The target is dTDP-D-glucose 4,6-dehydratase RmlB, from the Terrabacteria group.

Target sequence: MPGHGEGPGEKFTAETKYNPSSPYSSTKAASDLIVKAWVRSFGVKATISNCSNNYGPYQHIEKFIPRQITNILSGIKPKLYGEGKNVRDWIHTNDHSSGVWTILTKGQIGETYLIGADGEKNNKEVLELILKEMGQATDAYDHVTDRAGHDLRYAIDASKLRDELGWKPEFTNFEAGLKATIKWYTDNQEWWKAEKEAVEANYAKTQEIITV

Starting minibinder sequence: DDNIRIHVIDADEETALNEAQMRLMARFAARFARRPGVDPRDLMRIQAVHPADGSIDISPYRVDDYAVADADDQ

Predicted starting complex, target first:
Amino acid sequence: MPGHGEGPGEKFTAETKYNPSSPYSSTKAASDLIVKAWVRSFGVKATISNCSNNYGPYQHIEKFIPRQITNILSGIKPKLYGEGKNVRDWIHTNDHSSGVWTILTKGQIGETYLIGADGEKNNKEVLELILKEMGQATDAYDHVTDRAGHDLRYAIDASKLRDELGWKPEFTNFEAGLKATIKWYTDNQEWWKAEKEAVEANYAKTQEIITV
Amino acid sequence: DDNIRIHVIDADEETALNEAQMRLMARFAARFARRPGVDPRDLMRIQAVHPADGSIDISPYRVDDYAVADADDQ
């Protein structure tokens, strides 16, 4: 869950003690606890989920993965933020939806379920896979400045969802899901192309290319 | 017979369901609800999005909110 997972190598679980690291993370933890209190006090038939980082169709092109895909499609070198060491668990949007559906229909009232793909990769690995899949040299990117203060690793343990509720994600192979995502942006340029120039101009206000 | 279920998606901008994912969820619910004795209105979703400014944006989603856009499902 957001606000947890500060320990190296550990994944968040639904049983992880709420120990948020920021006021923002504290707000998310408080919301989870408020819902549980509503279940206990008023009998609301509620379940809760927290999900890892989404990729897939209809993700806005300002987000890391679609930005790099649409950069390459637009003849722009993709951008690696800093050294690209940040790790995320990337879950395909269809799997997020099926996870939520599984919890809604089969989940135990008052329980929190984490939704993740066991697909930990750092940003450099992800960018290299994008470049490889799109037929580019794997070093054909710019280094740009990164924002300070972001979590280095954010990973989710979804075993409760899989083991208790029988959830079966479709995109267990990140490379296959990434290939499908690349195809979607390639085939759906009318959805994003009008915004591309403005998105990159906005990034240019806050990101600097770092010469190696 | 009081089968209303609420699912809370506790998310931020990076982890929230987008509109297309919400429509997919509505299609699942509509197909499920075609069975006798199931009312898709008994399946309710709430997406609580926590923007970086520390606020909470609560967006309740009902199957009916998306069913009109899925006319081809027939």

Every structure here is predicted, and every effect on binding is computed from those models rather than measured.

The first step combines L17P, in a binder loop, with Q21A, in its first helix, and comes out behind the starting design in the prediction. Neither version settles into a reliable position on the target, so contacts cannot explain the difference. The start remains the incumbent, the best design so far and the one on which the next mutations are made.

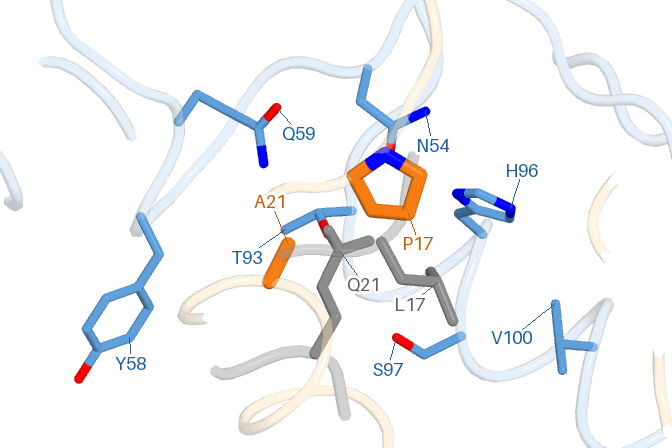
L17P and Q21A near target Asn54, Tyr58, Gln59 and His96, with old side chains in gray, new ones in orange and target residues in blue. These views use one predicted model apiece and draw its polar contacts as dashes; some don't hold up in repeat predictions, and the text doesn't count them.

Next come H7K, in the binder's first strand, and I56Q, in a loop. The prediction puts this pair behind the incumbent. One mutation adds a positive charge and the other replaces a hydrophobic side chain, but the docking is too uncertain to say what either touches.

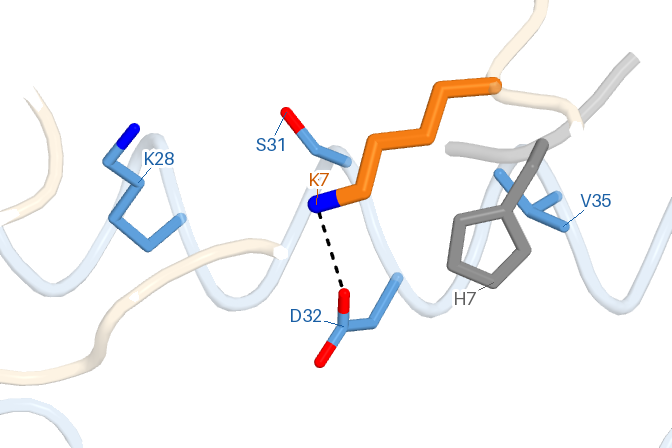
H7K with target Lys28, Ser31, Asp32 and Val35, the old binder superimposed on the new pose.

With H7S in the first strand and F28L in the first helix, the design comes out behind. Both mutations exchange a ring for a smaller side chain. Again the model offers no dependable placement from which to read a cause.

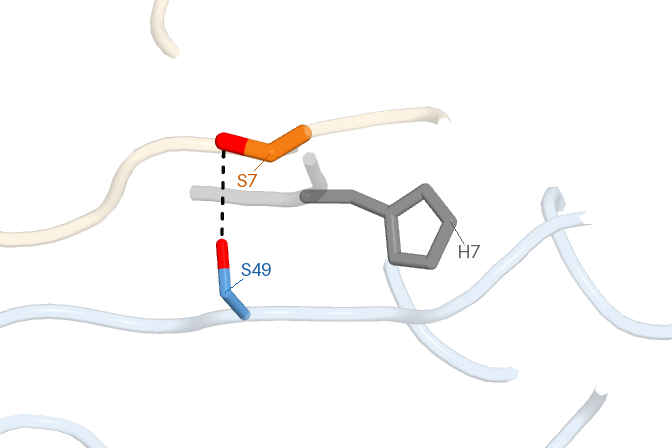
H7S beside target Ser49, with the old binder overlaid on the new pose.

The strand mutation H7V, joined by the loop mutations T15Y and P51D, also lands behind the incumbent. Valine generally suits a strand, but this combination leaves the binding mode unresolved, and the mutations cannot be judged separately.

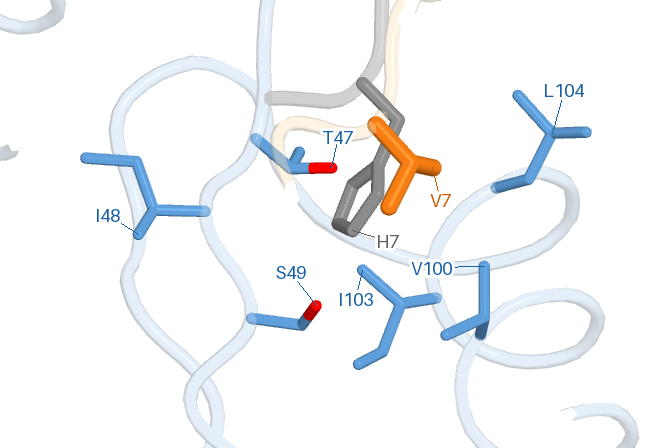
H7V among target Thr47, Ser49, Val100, Ile103 and Leu104.

The following step pairs P36E, in the first helix, with L43I, in the second strand. It comes out far ahead in the prediction, and the binder now has a well-defined position. Its Glu36 lies against target Trp101 and hydrogen-bonds to it, while its Ile43 rests on Trp101 and Leu104 of the same target helix.

Removing a proline may let the binder's helix form more regularly, and a beta-branched isoleucine may steady the strand. The gain could therefore reflect folding as well as contact, and neither mutation can take sole credit. Both are carried forward.

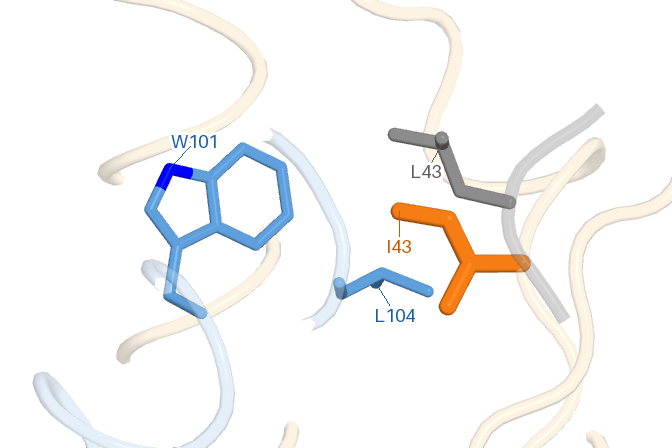
L43I next to target Trp101 and Leu104.

A29L and F32Q, both in the first helix, together move the design ahead of the new incumbent. Binder Ala29 reached only target Trp101, whereas leucine spreads across Val100, Trp101 and Leu104. Binder Gln32 keeps the phenylalanine's contact with Trp101 but gives up target Ser98, and binder Ile43 slips away from Trp101. Fuller coverage of the hydrophobic patch plausibly outweighs those losses. The pair joins the incumbent.

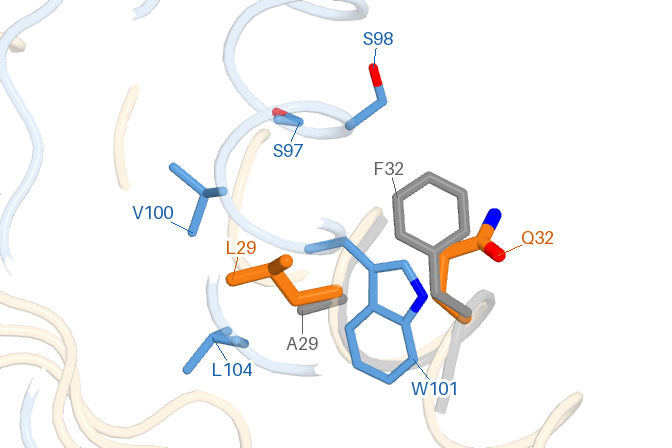
A29L and F32Q with target Ser98, Val100, Trp101 and Leu104.

Making V8F in the first strand and F28Y in the first helix leaves the prediction about level. Binder residue 8 pairs with a target strand through backbone hydrogen bonds to Thr47 and Ser49. Phenylalanine preserves them and extends the side-chain contact from target Ile48 to Val35 and Ala46. Binder Tyr28 sits on target Ser97 and Ser98 as Phe28 did. Elsewhere, binder Asp12 gains a hydrogen bond to target Tyr24, and binder Val38 leaves Trp101. The added bulk brings no net benefit and is not kept.

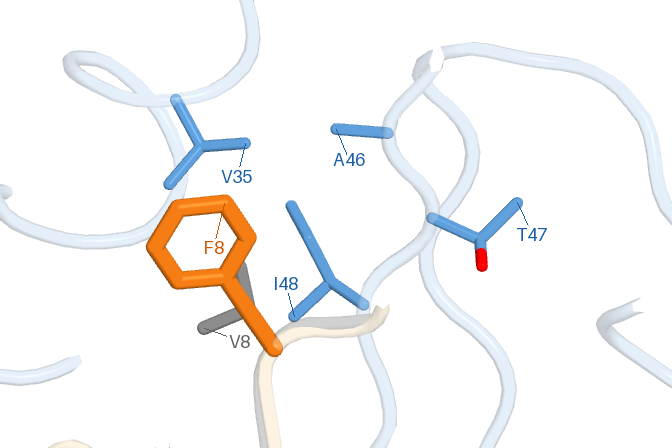
V8F alongside target Val35, Ala46, Thr47 and Ile48.

The helix mutations Q21E, F28W and E36N come out roughly even with the incumbent. Binder Glu21 lies against target Tyr58 and Gln59, just as the glutamine did. Binder Trp28 reaches beyond the serines to target Trp101, while Asn36 still touches that ring but lacks the glutamate's hydrogen bond. A gain and a loss may cancel, or both may be minor. The incumbent stands.

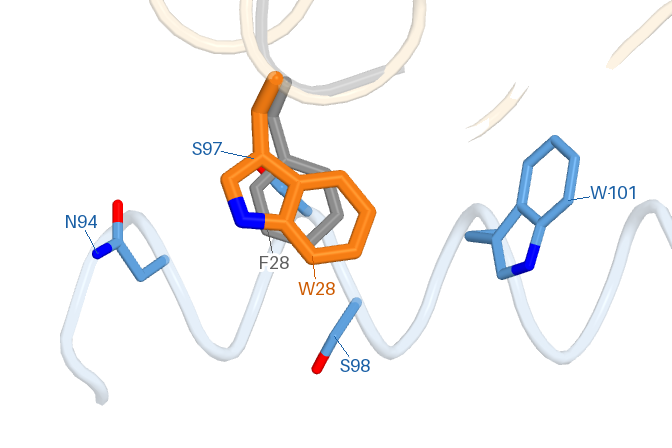
F28W with target Asn94, Ser97, Ser98 and Trp101.

R5V in the first strand, together with E14Y in a loop, falls far behind in the prediction. Binder Glu14 formed a salt bridge with target Arg88 and a hydrogen bond with Asn53; tyrosine makes neither and lies against target Tyr24 instead. Binder residue 5 only grazes the target before and after, but nearby His7 loses its hydrogen bond to target Thr47 and its contacts with Ile103 and Leu104. Losing the charge pair is a likely cause, though the disturbed strand may contribute. Both mutations are dropped.

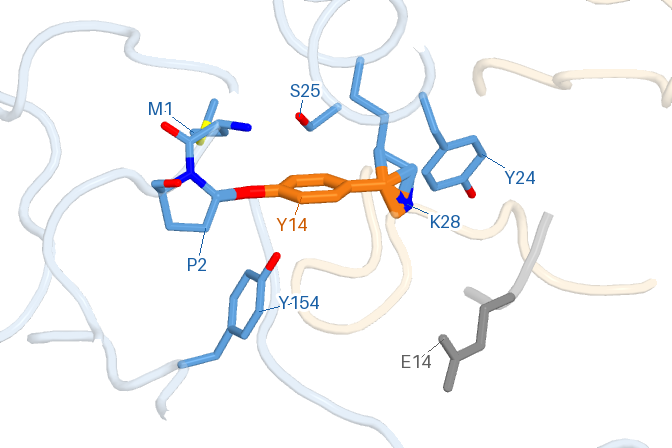
E14Y with target Tyr24, Ser25, Lys28 and Tyr154, the old binder superimposed on the new pose.

The next step makes D10E in the first strand, T15N in a loop and L24D in the first helix, and finishes about level. Binder Glu10 adds a hydrogen bond to target Ser31 and a contact with Ile48, yet its negative charge remains close to target Asp32. Binder Asn15 stays on target Asn53 and hydrogen-bonds to Tyr154. Binder Asp24 keeps target Tyr58 but loses Pro57. New polar bonds may gain little because they replace bonds to water, and the incumbent is unchanged.

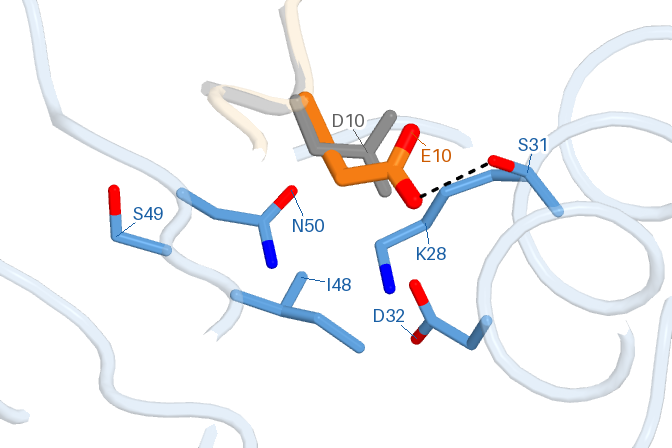
D10E near target Ser31, Asp32, Ile48 and Ser49.

V8I in the first strand, L24R in the first helix and R45V in the second strand come out ahead in the prediction. Binder Arg24 retains the leucine's contacts with target Pro57 and Tyr58 and adds hydrogen bonds to Thr93 and Asn94. Arginine suits such a mixed surface, having a hydrocarbon stem and a polar tip.

Binder Ile8 preserves the backbone pairing while its side chain shifts from target Ile48 to Val35. Binder Val45 just brushes target Leu104, where the arginine had no lasting contact. The binder's Glu14 also settles against target Asn53 and its Ile43 returns to Trp101, although its His50 leaves target Lys28. The new hydrogen bonds are an appealing explanation, but the strand mutations may help too. All three pass into the incumbent.

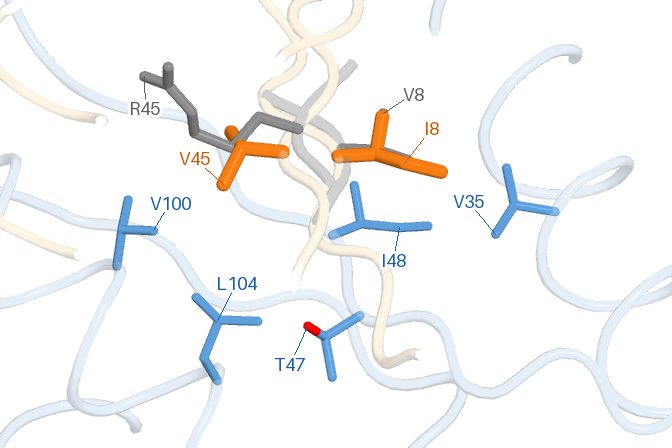
V8I and R45V with target Val35, Thr47, Ile48 and Leu104.

For A33Y and E36A, both in the first helix, the prediction is essentially a tie. Binder Tyr33 touches target Trp101, as alanine already did, while Ala36 loses the hydrogen bond and most of the contact with that ring. Binder Val38 and Ile43 also leave it. Meanwhile, binder Arg5 moves its hydrogen bond from the backbone of target Leu104 to Thr47, and binder Asn3 gains one to target Lys45. The Glu36 bond thus appears dispensable, at least with a tyrosine nearby. Neither mutation is retained.

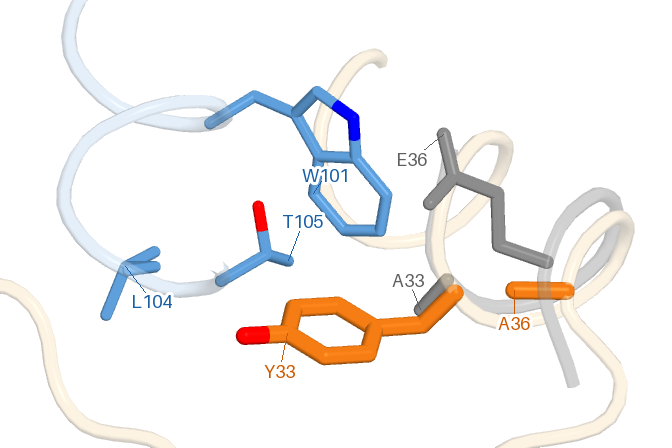
A33Y and E36A beside target Trp101, Leu104 and Thr105.

Changing the first strand by R5T and I6L puts the design neither ahead nor behind. In the incumbent, binder Arg5 lies along target Lys45, Leu104 and Ile109 and hydrogen-bonds to the Leu104 backbone; threonine hardly reaches this surface. Binder Leu6 maintains the backbone bonds to target Lys45 and Thr47 and the contact with Ala46. Farther off, binder Asn18 gains a hydrogen bond to target His60, and binder His50 regains Lys28. The pairing seems to matter more here than the long arginine, and the incumbent stays.

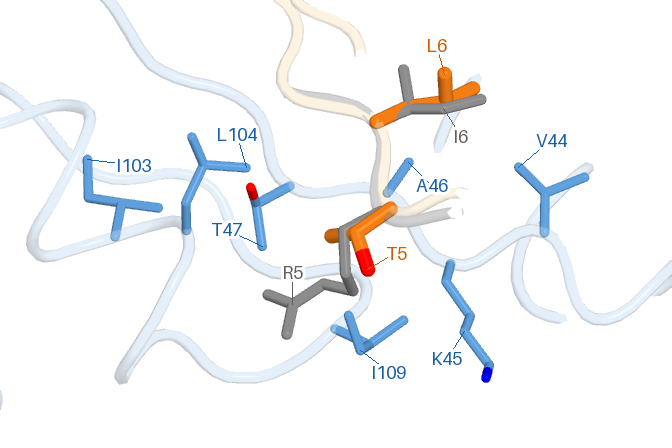
R5T and I6L with target Lys45, Ala46, Thr47, Leu104 and Ile109.

I9N in the first strand, with L29V and Q32R in the first helix, comes out about even. Binder Asn9 hydrogen-bonds to target His96, which isoleucine only skimmed. The shorter Val29 keeps target Trp101 and Leu104 but loses Val100, and binder Arg32 stays on Trp101. Binder His50 gains interactions with target Thr27 and Lys28, while binder Glu14 and Ile43 each lose some packing. Polar gains may offset the thinner hydrophobic contact, and nothing is carried forward.

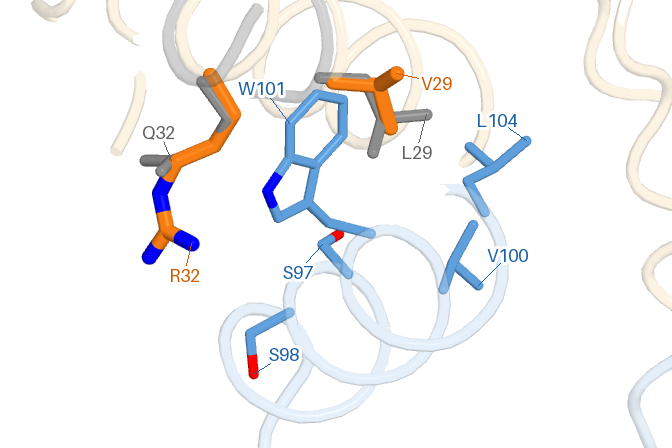
L29V and Q32R near target Val100, Trp101 and Leu104.

A step across both strands, H7N, D10Q and I43L, also draws level in the prediction. Binder Asn7 keeps the histidine's hydrogen bonds to target Thr47 and Ser49 and adds one to the Thr47 backbone, but covers less surface. Binder Gln10 replaces the like-charge encounter with hydrogen bonds to target Ser31 and Asp32. Binder Leu43 holds target Trp101 and loses Leu104. Relieving repulsion would be expected to help, so either that effect is small or the reduced packing masks it. The incumbent is retained.

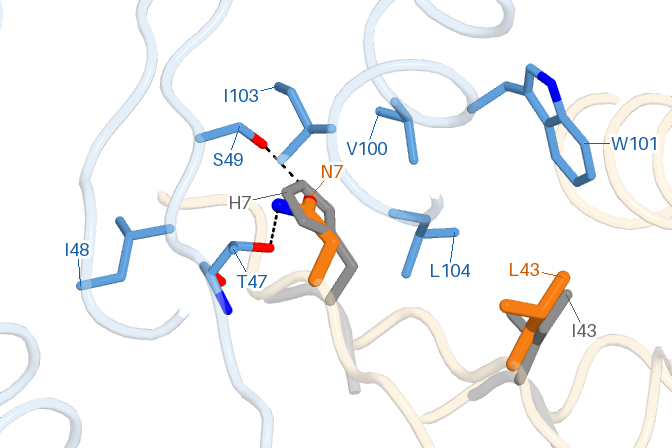
H7N and I43L among target Thr47, Ser49, Val100, Trp101 and Leu104.

R5M and H7W in the first strand, plus V38E in a loop, come out far behind. Binder Met5 loses most of the arginine's contacts, although threonine did likewise without a net penalty. Binder Trp7 touches the same residues as histidine and still bonds to target Ser49, but no longer to Thr47. Binder Glu38 puts a charge against target Trp101, from which binder Ile43 withdraws. Crowding at position 7 or partial burial of the new charge could be responsible, but the contacts alone do not account for so large a drop. The mutations are discarded.

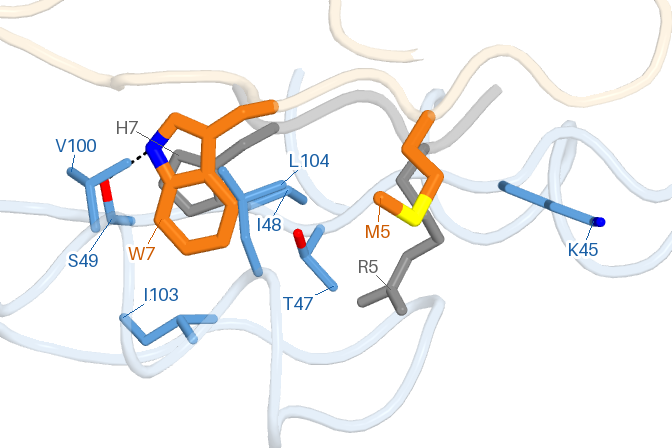
R5M and H7W with target Lys45, Thr47, Ser49, Ile103 and Leu104.

Trimming the first strand by H7A and the first helix by R24A leaves the design about level with the incumbent. Binder Ala7 loses the histidine's hydrogen bonds and nearly all its packing. Binder Ala24 keeps only target Tyr58, and binder Leu29 loses target Leu104. Small gains, by binder Ile8 on target Ile48 and binder His50 on target Lys28, do not readily explain this tolerance. The result cautions against crediting Arg24 alone for the earlier advance, and suggests that a side chain with many contacts need not be essential. The incumbent holds.

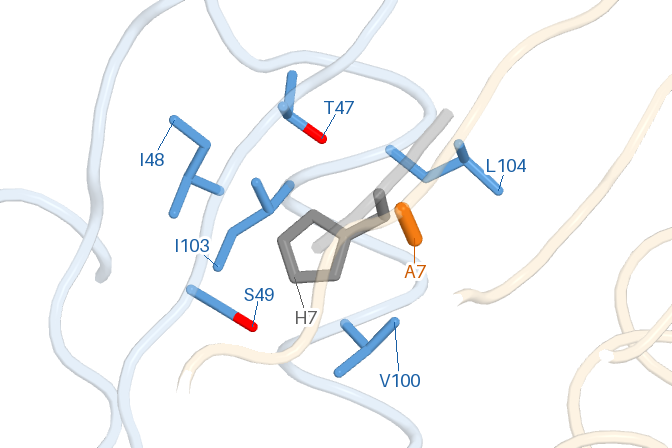
H7A facing target Thr47, Ser49, Val100 and Leu104.

The best design overall carries V8I, L24R, A29L, F32Q, E36 from the P36E mutation, L43I and R45V. It comes out far ahead of the start in the prediction, with a confidently modelled interface.

Final sequence: DDNIRIHIIDADEETALNEAQMRRMARFLARQARREGVDPRDIMVIQAVHPADGSIDISPYRVDDYAVADADDQ

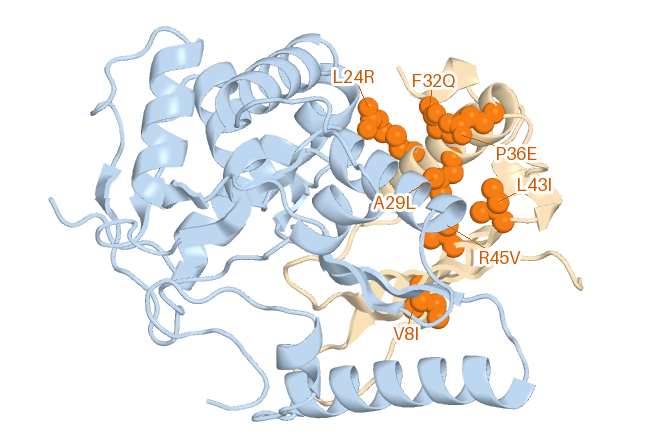
The whole final complex, with the target in pale blue, the binder in pale orange and side chains that differ from the start as orange spheres.

The predictions favor a binder that pairs a strand with the target's and covers the neighboring helix. Binder positions 6, 8 and 10 supply backbone hydrogen bonds to target Lys45, Thr47 and Ser49, with more than one hydrophobic side chain accepted at 6 and at 8. Around target Val100, Trp101 and Leu104, the favored combination has aliphatic residues at binder positions 29, 38 and 43, glutamine at 32, and a residue other than proline at 36. An acidic side chain at binder position 14 appears valuable for meeting target Arg88 and Asn53.

There is more latitude at binder positions 5, 7 and 24, where smaller residues hold level, and at 28, where phenylalanine, tyrosine and tryptophan all fit. The changes to avoid, each seen only alongside other mutations, are replacing Glu14 with an aromatic residue, placing tryptophan at position 7 and introducing a negative charge at position 38 beside target Trp101.